Antibody substitutions against a YCII-related domain-containing protein

A tryptophan with two arginines beside it on a helix marks the binding site on this YCII-related domain-containing protein, shown here as what may be a single domain. The binder is an antibody Fv. All structures and binding effects come from computation, and none has been tested experimentally.

Target: MKYVLYYQSAPDVLEKAPIHGPAHRAYWREFLKNGSLLMIGPFANPEEGAMGIFTTREAAEAFAKEDPFVLNGVVTNWLVREWCECVIPE

Starting antibody: VH: QVQLVESGGGVVQPGGSLRLSCAASGFTFKKYAMHWVRQVPGKGLEWVAIIFQSGKHKYYADSVQGRFTISRDNSKKTLFLRMNSLRAEDTAVYYCAKADRYFLYLDYWGQGTLVTVSS VL: DIQMTQSPSTLSASVGDRVTITCRASQGIDIFLAWYQQKPGKAPKLLIYKASNLESGVPSRFSGSGSGTEFTLTITSLQPEDFATYYCQQTDPRSTFGQGTKVEIK

Here is the predicted structure of the unmutated complex.
């Protein structure tokens, strides 16, 4: 069981995301380091949004609440979905 | 196809001013950040400045801060670099470069325009 | 600012050789590193973005790897057209380039 954090991009995401990128990356490094964040990135068209894959719902929600992208309006909304992975990479 | 064409280079005296232009075509100009990068002939690349899509957010290399101004006109699809208080060390080929949509890598470059600062 | 240090500064090689160029960042940059190729009298060309992704049209003999502070560009079988200068770059949003690595004919 994994937990997918989905972000909805703001209309001006292409400008705001690089500007707030350094703070966002510093923030995600703490979650990568403790193992709660597994993967993160925007969709190929970042105007469509972004996602992150977490090991717990609590980590995903805690991440979103203090993420510089949320706090600075790079993204306008977020939600967490439970993901039942059927293939586990080696 | 993406094209970037720089113009406005030339010979100028120390302390002088020059304005470079970059005409863009083949992409939606207003959706991308734009860069200036320079290269002294026979030397390495030096990033100069970036301007974001709205024109409101700009960053400069320390070597040019306070002397150079980057600007853009989205309706004319043109990038500018105004260079004031020019010094000999500003002599270089100046490249206009397009950022990728999100990560700011320089996926398309112009052919450059030469600026020579000499007495 | 983040300093980017390339090594070696110059590399002599023959056609068919495997060459490796390294780039070190003064602080962690995750995978946000690009590699550029520049031939004399030409503008630089993007080869690799996000440390390991080949730009469209770049031959598969080019590969990139690394994360954090240490990165490599590898050419697995050097071709005549690969003799050029290579630059690494980070962006934050203030960008910095490495000093360059010139790959020359031995």
């Amino acid at each position: 069981m994994k937990y997918v954090l989905y972000y909805q991009s703001a209309p001006d995401v292409l400008e705001k995301a690089p500007i707030h990128g350094p703070a966002h990356r510093a923030y995600w490094r703490e979650f990568l380091k403790n193992g709660s964040l597994l993967m993160i990135g925007p969709f190929a068209n970042p105007e469509e949004g972004a996602m992150g894959i977490f090991t717990t719902r609590e980590a995903a929600e805690a991440f979103a609440k203090e993420d510089p992208f949320v706090l600075n309006g790079v993204v306008t909304n977020w939600l967490v979905r439970e993901w039942c992975e059927c293939v586990i990479p080696e | 196809q993406v094209q970037l064409v720089e113009s406005g280079g030339g010979v100028v005296q120390p302390g002088g001013s020059l304005r470079l232009s970059c005409a863009a075509s083949g992409f939606t100009f207003k959706k991308y950040a734009m860069h200036w990068v320079r290269q002294v002939p026979g030397k390495g690349l030096e990033w100069v400045a970036i301007i974001f899509q709205s024109g409101k957010h700009k960053y400069y290399a320390d070597s040019v801060q306070g002397r150079f101004t980057i600007s853009r006109d989205n309706s004319k699809k043109t990038l500018f670099l105004r260079m004031n208080s020019l010094r000999a060390e500003d002599t270089a080929v100046y490249y206009c470069a397009k950022a990728d949509r999100y990560f700011l890598y320089l996926d398309y470059w112009g052919q450059g325009t030469l600026v020579t600062v000499s007495s | 600012d983040i300093q980017m240090t390339q090594s070696p500064s110059t590399l002599s090689a023959s056609v068919g050789d495997r060459v490796t160029i390294t780039c070190r960042a003064s602080q962690g940059i995750d995978i946000f590193l690009a590699w550029y190729q520049q031939k004399p009298g030409k503008a630089p060309k993007l080869l690799i973005y996000k440390a390991s992704n080949l730009e469209s049209g770049v031959p598969s003999r080019f590969s990139g790897s690394g994360s954090g502070t240490e990165f490599t560009l590898t050419i697995t079988s050097l071709q005549p057209e690969d003799f050029a200068t290579y630059y690494c770059q980070q962006t934050d949003p203030r960008s910095t380039f490495g000093q360059g690595t010139k790959v020359e004919i031995k």

Numbering runs sequentially along each chain rather than by an antibody convention. Each mutant is built on, and compared with, the best design so far.

1. Problem: Heavy-chain Lys31 in CDR-H1 only grazes target Leu14 and Glu47. What does K31N do? Solution: The modelled interaction gets weaker. Asparagine makes no lasting target contact, and losing a positive charge near Glu47 probably costs some attraction.

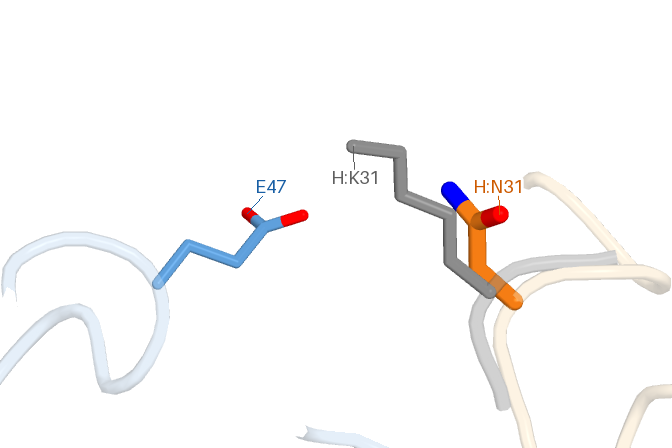
Heavy-chain K31N near target Glu47, with the old side chain gray, the new one orange and the target blue. These views use one predicted model apiece and draw its polar contacts as dashes; the text counts only contacts that most of the models share.

2. Problem: Heavy-chain Phe52 in CDR-H2 rests against target Glu15, Pro18 and Ile19. How does F52W fare? Solution: It is far inferior by the score, and the complex cannot be modelled reliably. The larger ring may not fit this space.

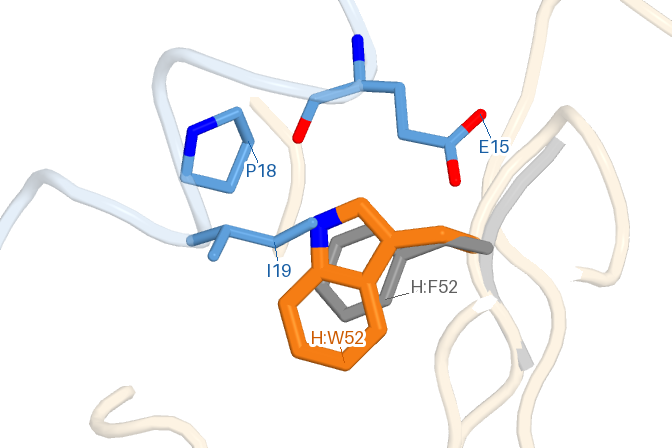
Heavy-chain F52W, laid onto the earlier design's pose, with target Glu15, Pro18 and Ile19.

3. Problem: Heavy-chain His57 in CDR-H2 hydrogen-bonds to target Glu15 and lies against Ile19. What follows from H57W? Solution: A weaker binder is expected. Tryptophan touches both residues but loses the hydrogen bond, a loss that a new backbone hydrogen bond between heavy-chain Gln53 and Glu15 apparently cannot offset.

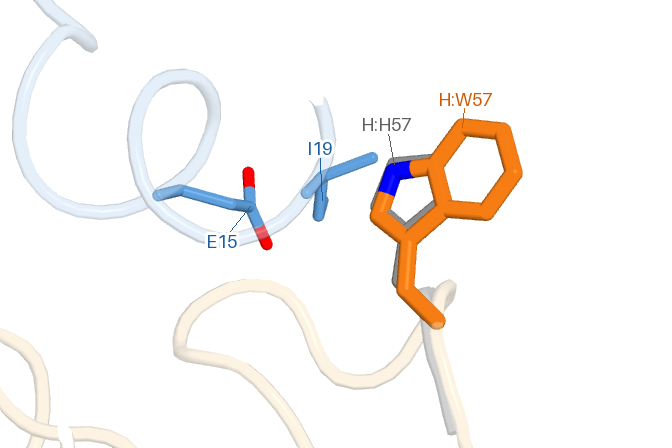
Heavy-chain H57W with target Glu15 and Ile19.

4. Problem: Heavy-chain Arg101 in CDR-H3 leans on target Leu14 and Pro46. What is the effect of R101Q? Solution: The modelled interaction gets stronger, and the substitution is kept. Glutamine retains only the Leu14 contact, while heavy-chain Tyr102 trades target Pro46 for Phe69. A smaller, neutral side chain may let the loop settle better.

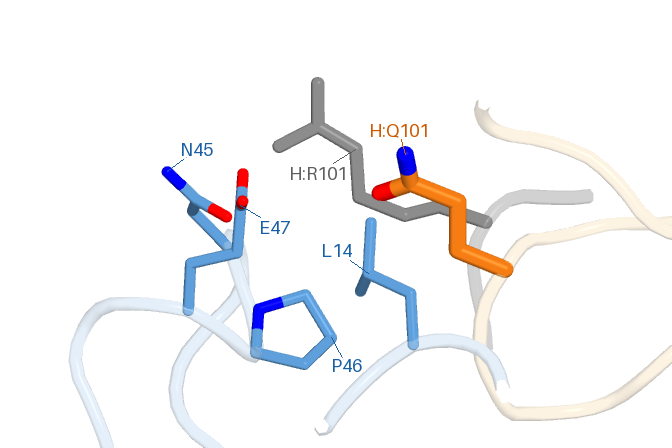
Heavy-chain R101Q with target Leu14, Asn45, Pro46 and Glu47.

5. Problem: Light-chain Phe32 in CDR-L1 lies against target Arg25 and Trp28, and heavy-chain His57 bonds to target Glu15. How do light-chain F32E and heavy-chain H57Y fare together? Solution: The mutant is expected to be a much weaker binder. Tyrosine touches Glu15 and Ile19 without the hydrogen bond. Glutamate meets Arg25 without forming a salt bridge, and both it and light-chain Asp30 lack contact with Trp28. Either substitution could be responsible.

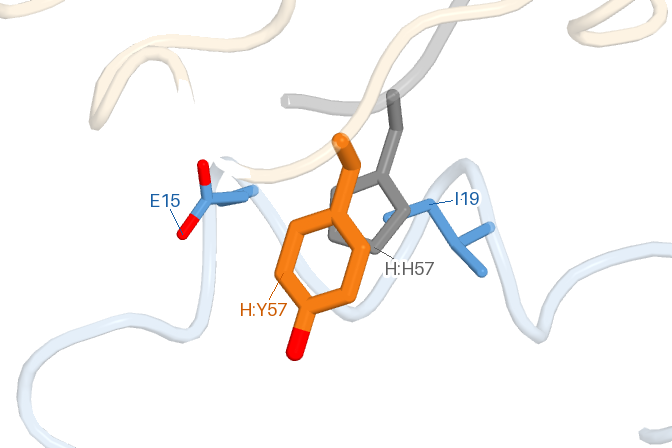
Heavy-chain H57Y with target Glu15 and Ile19.

6. Problem: What happens when light-chain F32N alone replaces the ring beside target Arg25 and Trp28? Solution: The modelled interaction gets much weaker. Asparagine merely brushes Arg25, probably lacking the broad, flat surface that suits arginine and tryptophan neighbours.

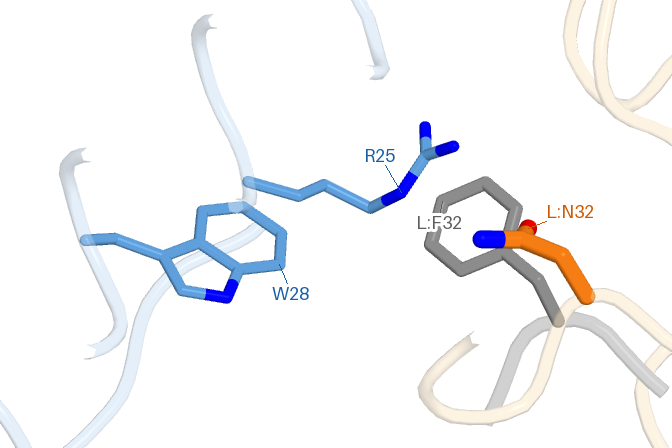
Light-chain F32N with target Arg25 and Trp28.

7. Problem: What does light-chain F32Y do at that same spot by target Arg25 and Trp28? Solution: The score is about level, so phenylalanine stays. Tyrosine holds Arg25 but not Trp28, suggesting that an aromatic ring against the arginine matters more than touching the tryptophan.

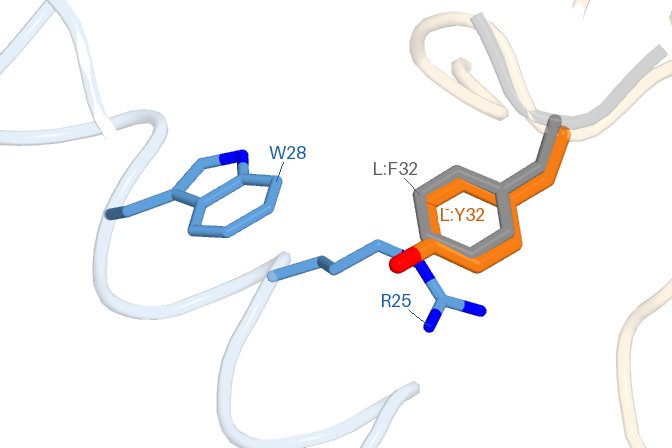
Light-chain F32Y with target Arg25 and Trp28.

8. Problem: Heavy-chain Phe52 covers target Glu15, Pro18 and Ile19, while heavy-chain Tyr102 touches target Ala17, Pro42 and Phe69. What comes of F52M with Y102F? Solution: The pair is inferior by the score. Methionine keeps the same partners, phenylalanine exchanges Phe69 for Pro46, and light-chain Asp30 leaves target Trp28. The cost cannot be assigned to one substitution.

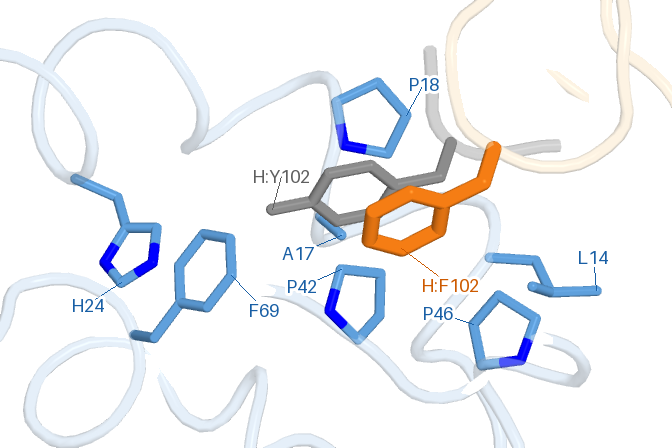
Heavy-chain Y102F with target Leu14, Ala17, Pro18, His24, Pro42, Pro46 and Phe69.

9. Problem: Heavy-chain Leu104 in CDR-H3 sits against target Pro18. How does L104P fare? Solution: A much weaker binder is expected, and no dependable binding arrangement emerges. Proline restricts the backbone and may distort the loop.

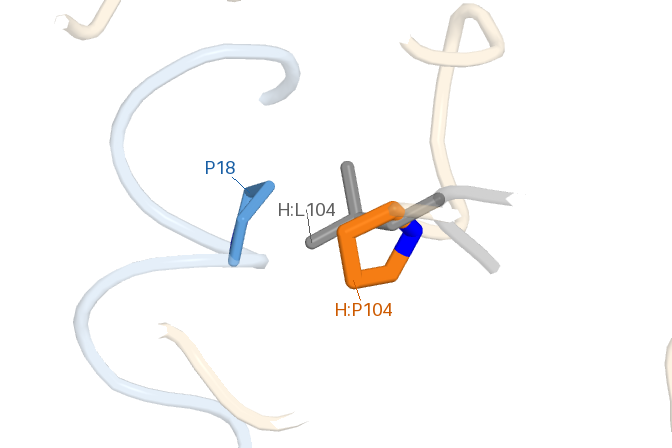
Heavy-chain L104P with target Pro18.

10. Problem: Light-chain Ser95 in CDR-L3 has no persistent contact with the target. What does S95T do? Solution: The mutant is superior by the score, and the substitution is carried forward. Threonine also stays clear of the target, so contacts do not explain the gain.

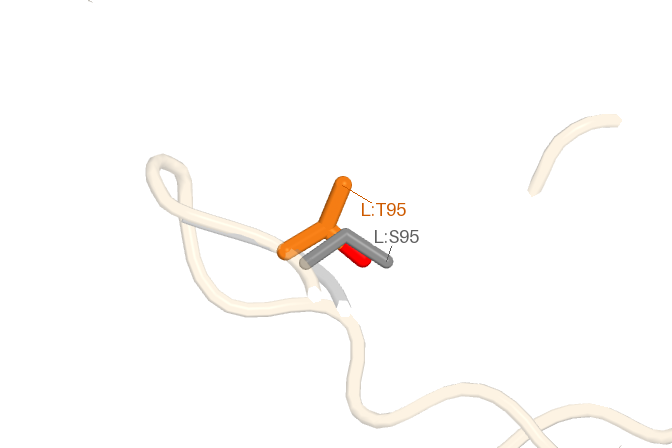
Light-chain S95T, with no target residue close enough to be drawn.

11. Problem: What is the effect of heavy-chain L104H, where leucine meets target Pro18? Solution: Predicted binding is essentially unchanged, and leucine stays. Histidine still touches Pro18, and shifts elsewhere may cancel out: light-chain Asp30 gains a salt bridge to target Arg25, for instance, while heavy-chain Phe52 loses Pro18.

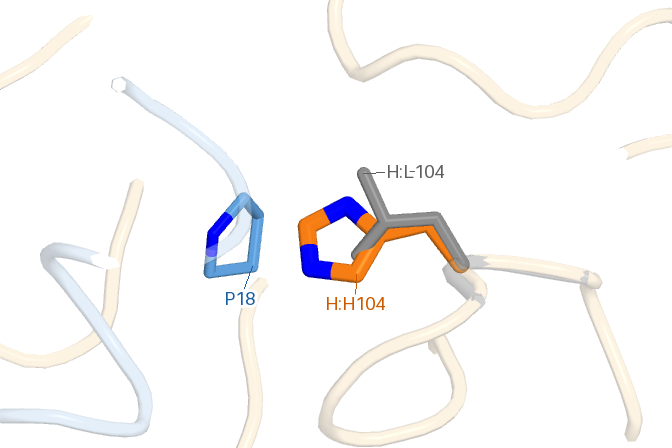
Heavy-chain L104H with target Pro18.

12. Problem: Heavy-chain Leu104 touches target Pro18, and light-chain Phe32 touches target Arg25 and Trp28. What follows from heavy-chain L104D with light-chain F32V? Solution: The mutant is far inferior by the score, with no reliable model of the complex. A charge against nonpolar Pro18 and the missing aromatic ring are both plausible causes.

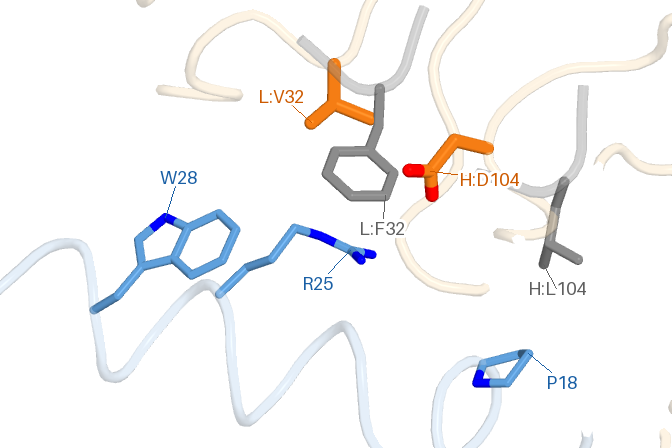
Light-chain F32V and heavy-chain L104D with target Pro18, Arg25 and Trp28.

13. Problem: Heavy-chain Gln101 and Leu104 contact target Leu14 and Pro18, respectively. How do Q101R and L104F fare together? Solution: A much weaker binder is expected, and its placement is uncertain. The starting design docked with Arg101, which hints at crowding by phenylalanine, though L104F is not tested alone.

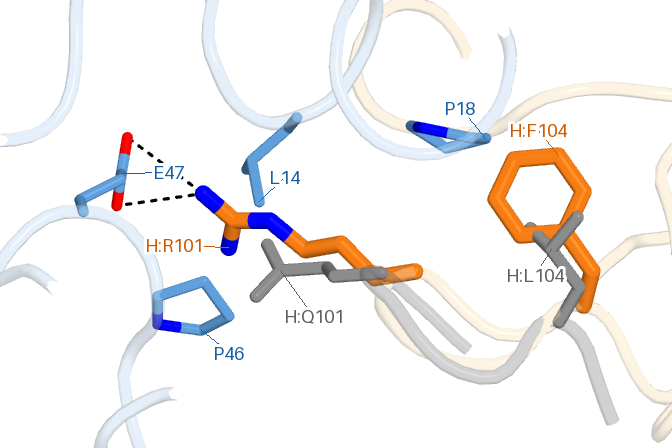
Heavy-chain Q101R and L104F with target Leu14, Pro18, Pro46 and Glu47.

14. Problem: Light-chain Ile29 in CDR-L1 makes only glancing contact with target Arg29. What does I29N do? Solution: The modelled interaction gets much weaker. Asparagine skims Arg25 and Arg29, while light-chain Asp30 loses target Trp28 and heavy-chain Tyr102 and Phe103 lose target Phe69 and Pro42. Isoleucine probably supports the loop from within.

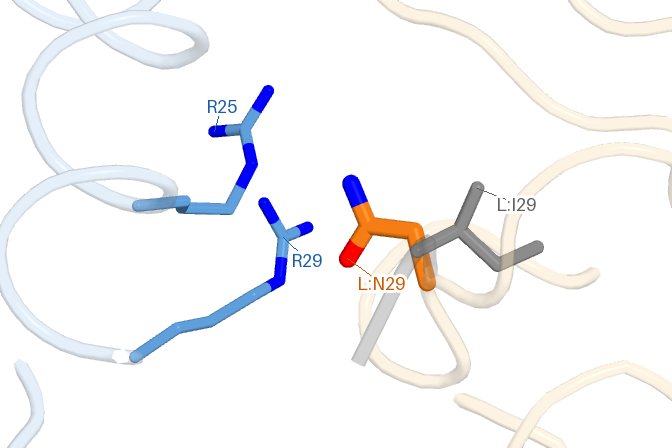
Light-chain I29N with target Arg25 and Arg29.

15. Problem: Heavy-chain Lys31 now forms a salt bridge with target Glu47, and heavy-chain Gln101 rests on target Leu14. What comes of K31R with Q101N? Solution: The mutant is expected to be a stronger binder, and both substitutions are kept. Arginine preserves the salt bridge and asparagine the Leu14 contact. A subtly better fit is possible, but neither can be credited alone.

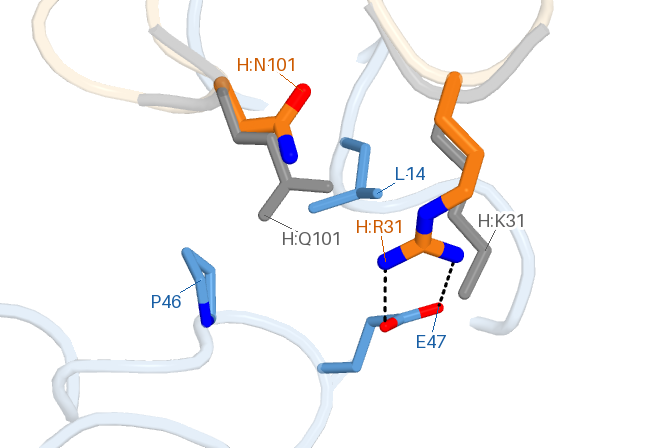
Heavy-chain Q101N and K31R with target Leu14, Pro46 and Glu47.

16. Problem: Light-chain Pro93 in CDR-L3 lies against target Pro22. What is the effect of P93I? Solution: The mutant is inferior by the score. Isoleucine touches target Pro18 and Ile19 instead, and the loop may miss proline's rigidity.

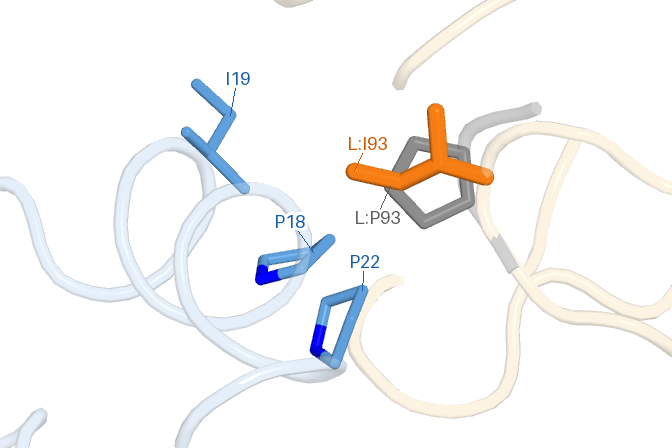
Light-chain P93I with target Pro18, Ile19 and Pro22.

17. Problem: Heavy-chain Phe103 in CDR-H3 rests on target Pro42, in a strand. How does F103V fare? Solution: The modelled interaction gets much weaker. Valine makes no stable target contact, probably because it is too short, and heavy-chain Tyr102 loses target Phe69.

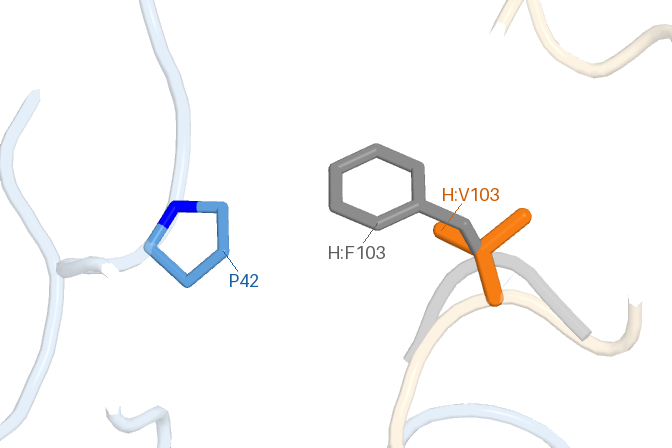
Heavy-chain F103V with target Pro42.

The best design overall is mutant 15, which carries heavy-chain K31R and R101N (by way of glutamine) and light-chain S95T. It is far superior to the start by the score, and its interface is modelled with confidence.

Final antibody: VH: QVQLVESGGGVVQPGGSLRLSCAASGFTFKRYAMHWVRQVPGKGLEWVAIIFQSGKHKYYADSVQGRFTISRDNSKKTLFLRMNSLRAEDTAVYYCAKADNYFLYLDYWGQGTLVTVSS VL: DIQMTQSPSTLSASVGDRVTITCRASQGIDIFLAWYQQKPGKAPKLLIYKASNLESGVPSRFSGSGSGTEFTLTITSLQPEDFATYYCQQTDPRTTFGQGTKVEIK

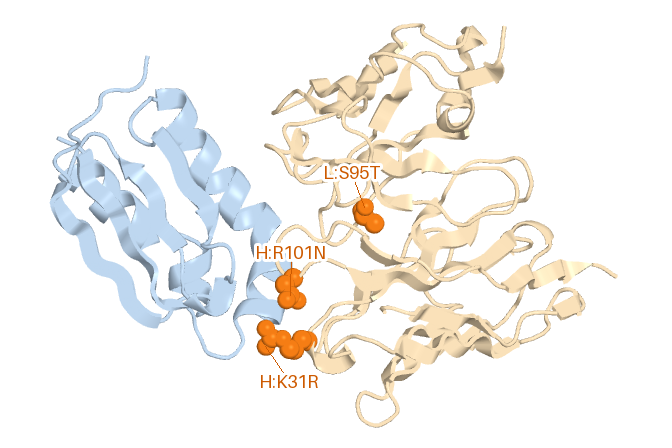
The final complex, with the target pale blue, the binder pale orange and side chains that differ from the start as orange spheres.

What does this target want from a binder? The predictions favor rings against its proline-rich surface: heavy-chain Phe52 on target Pro18 and Ile19, heavy-chain Tyr102 and Phe103 on target Pro42, and light-chain Pro93 on target Pro22. Target Arg25 is best met by phenylalanine or tyrosine at light-chain 32. Heavy-chain 104 accepts leucine or histidine, and heavy-chain 101 does better with a neutral amide than with arginine.

Polar partners complete the modelled interface. Heavy-chain Ser54 and His57 hydrogen-bond to target Glu15, and a positive side chain at heavy-chain 31 pairs with target Glu47. Light-chain Asp30 and Asp92, never varied, form salt bridges with the target's arginines. Away from direct contact, the predictions favor threonine at light-chain 95 and keeping light-chain Ile29.

They disfavor tryptophan at heavy-chain 52 or 57, proline at heavy-chain 104, and small replacements for the rings at heavy-chain 103 and light-chain 32.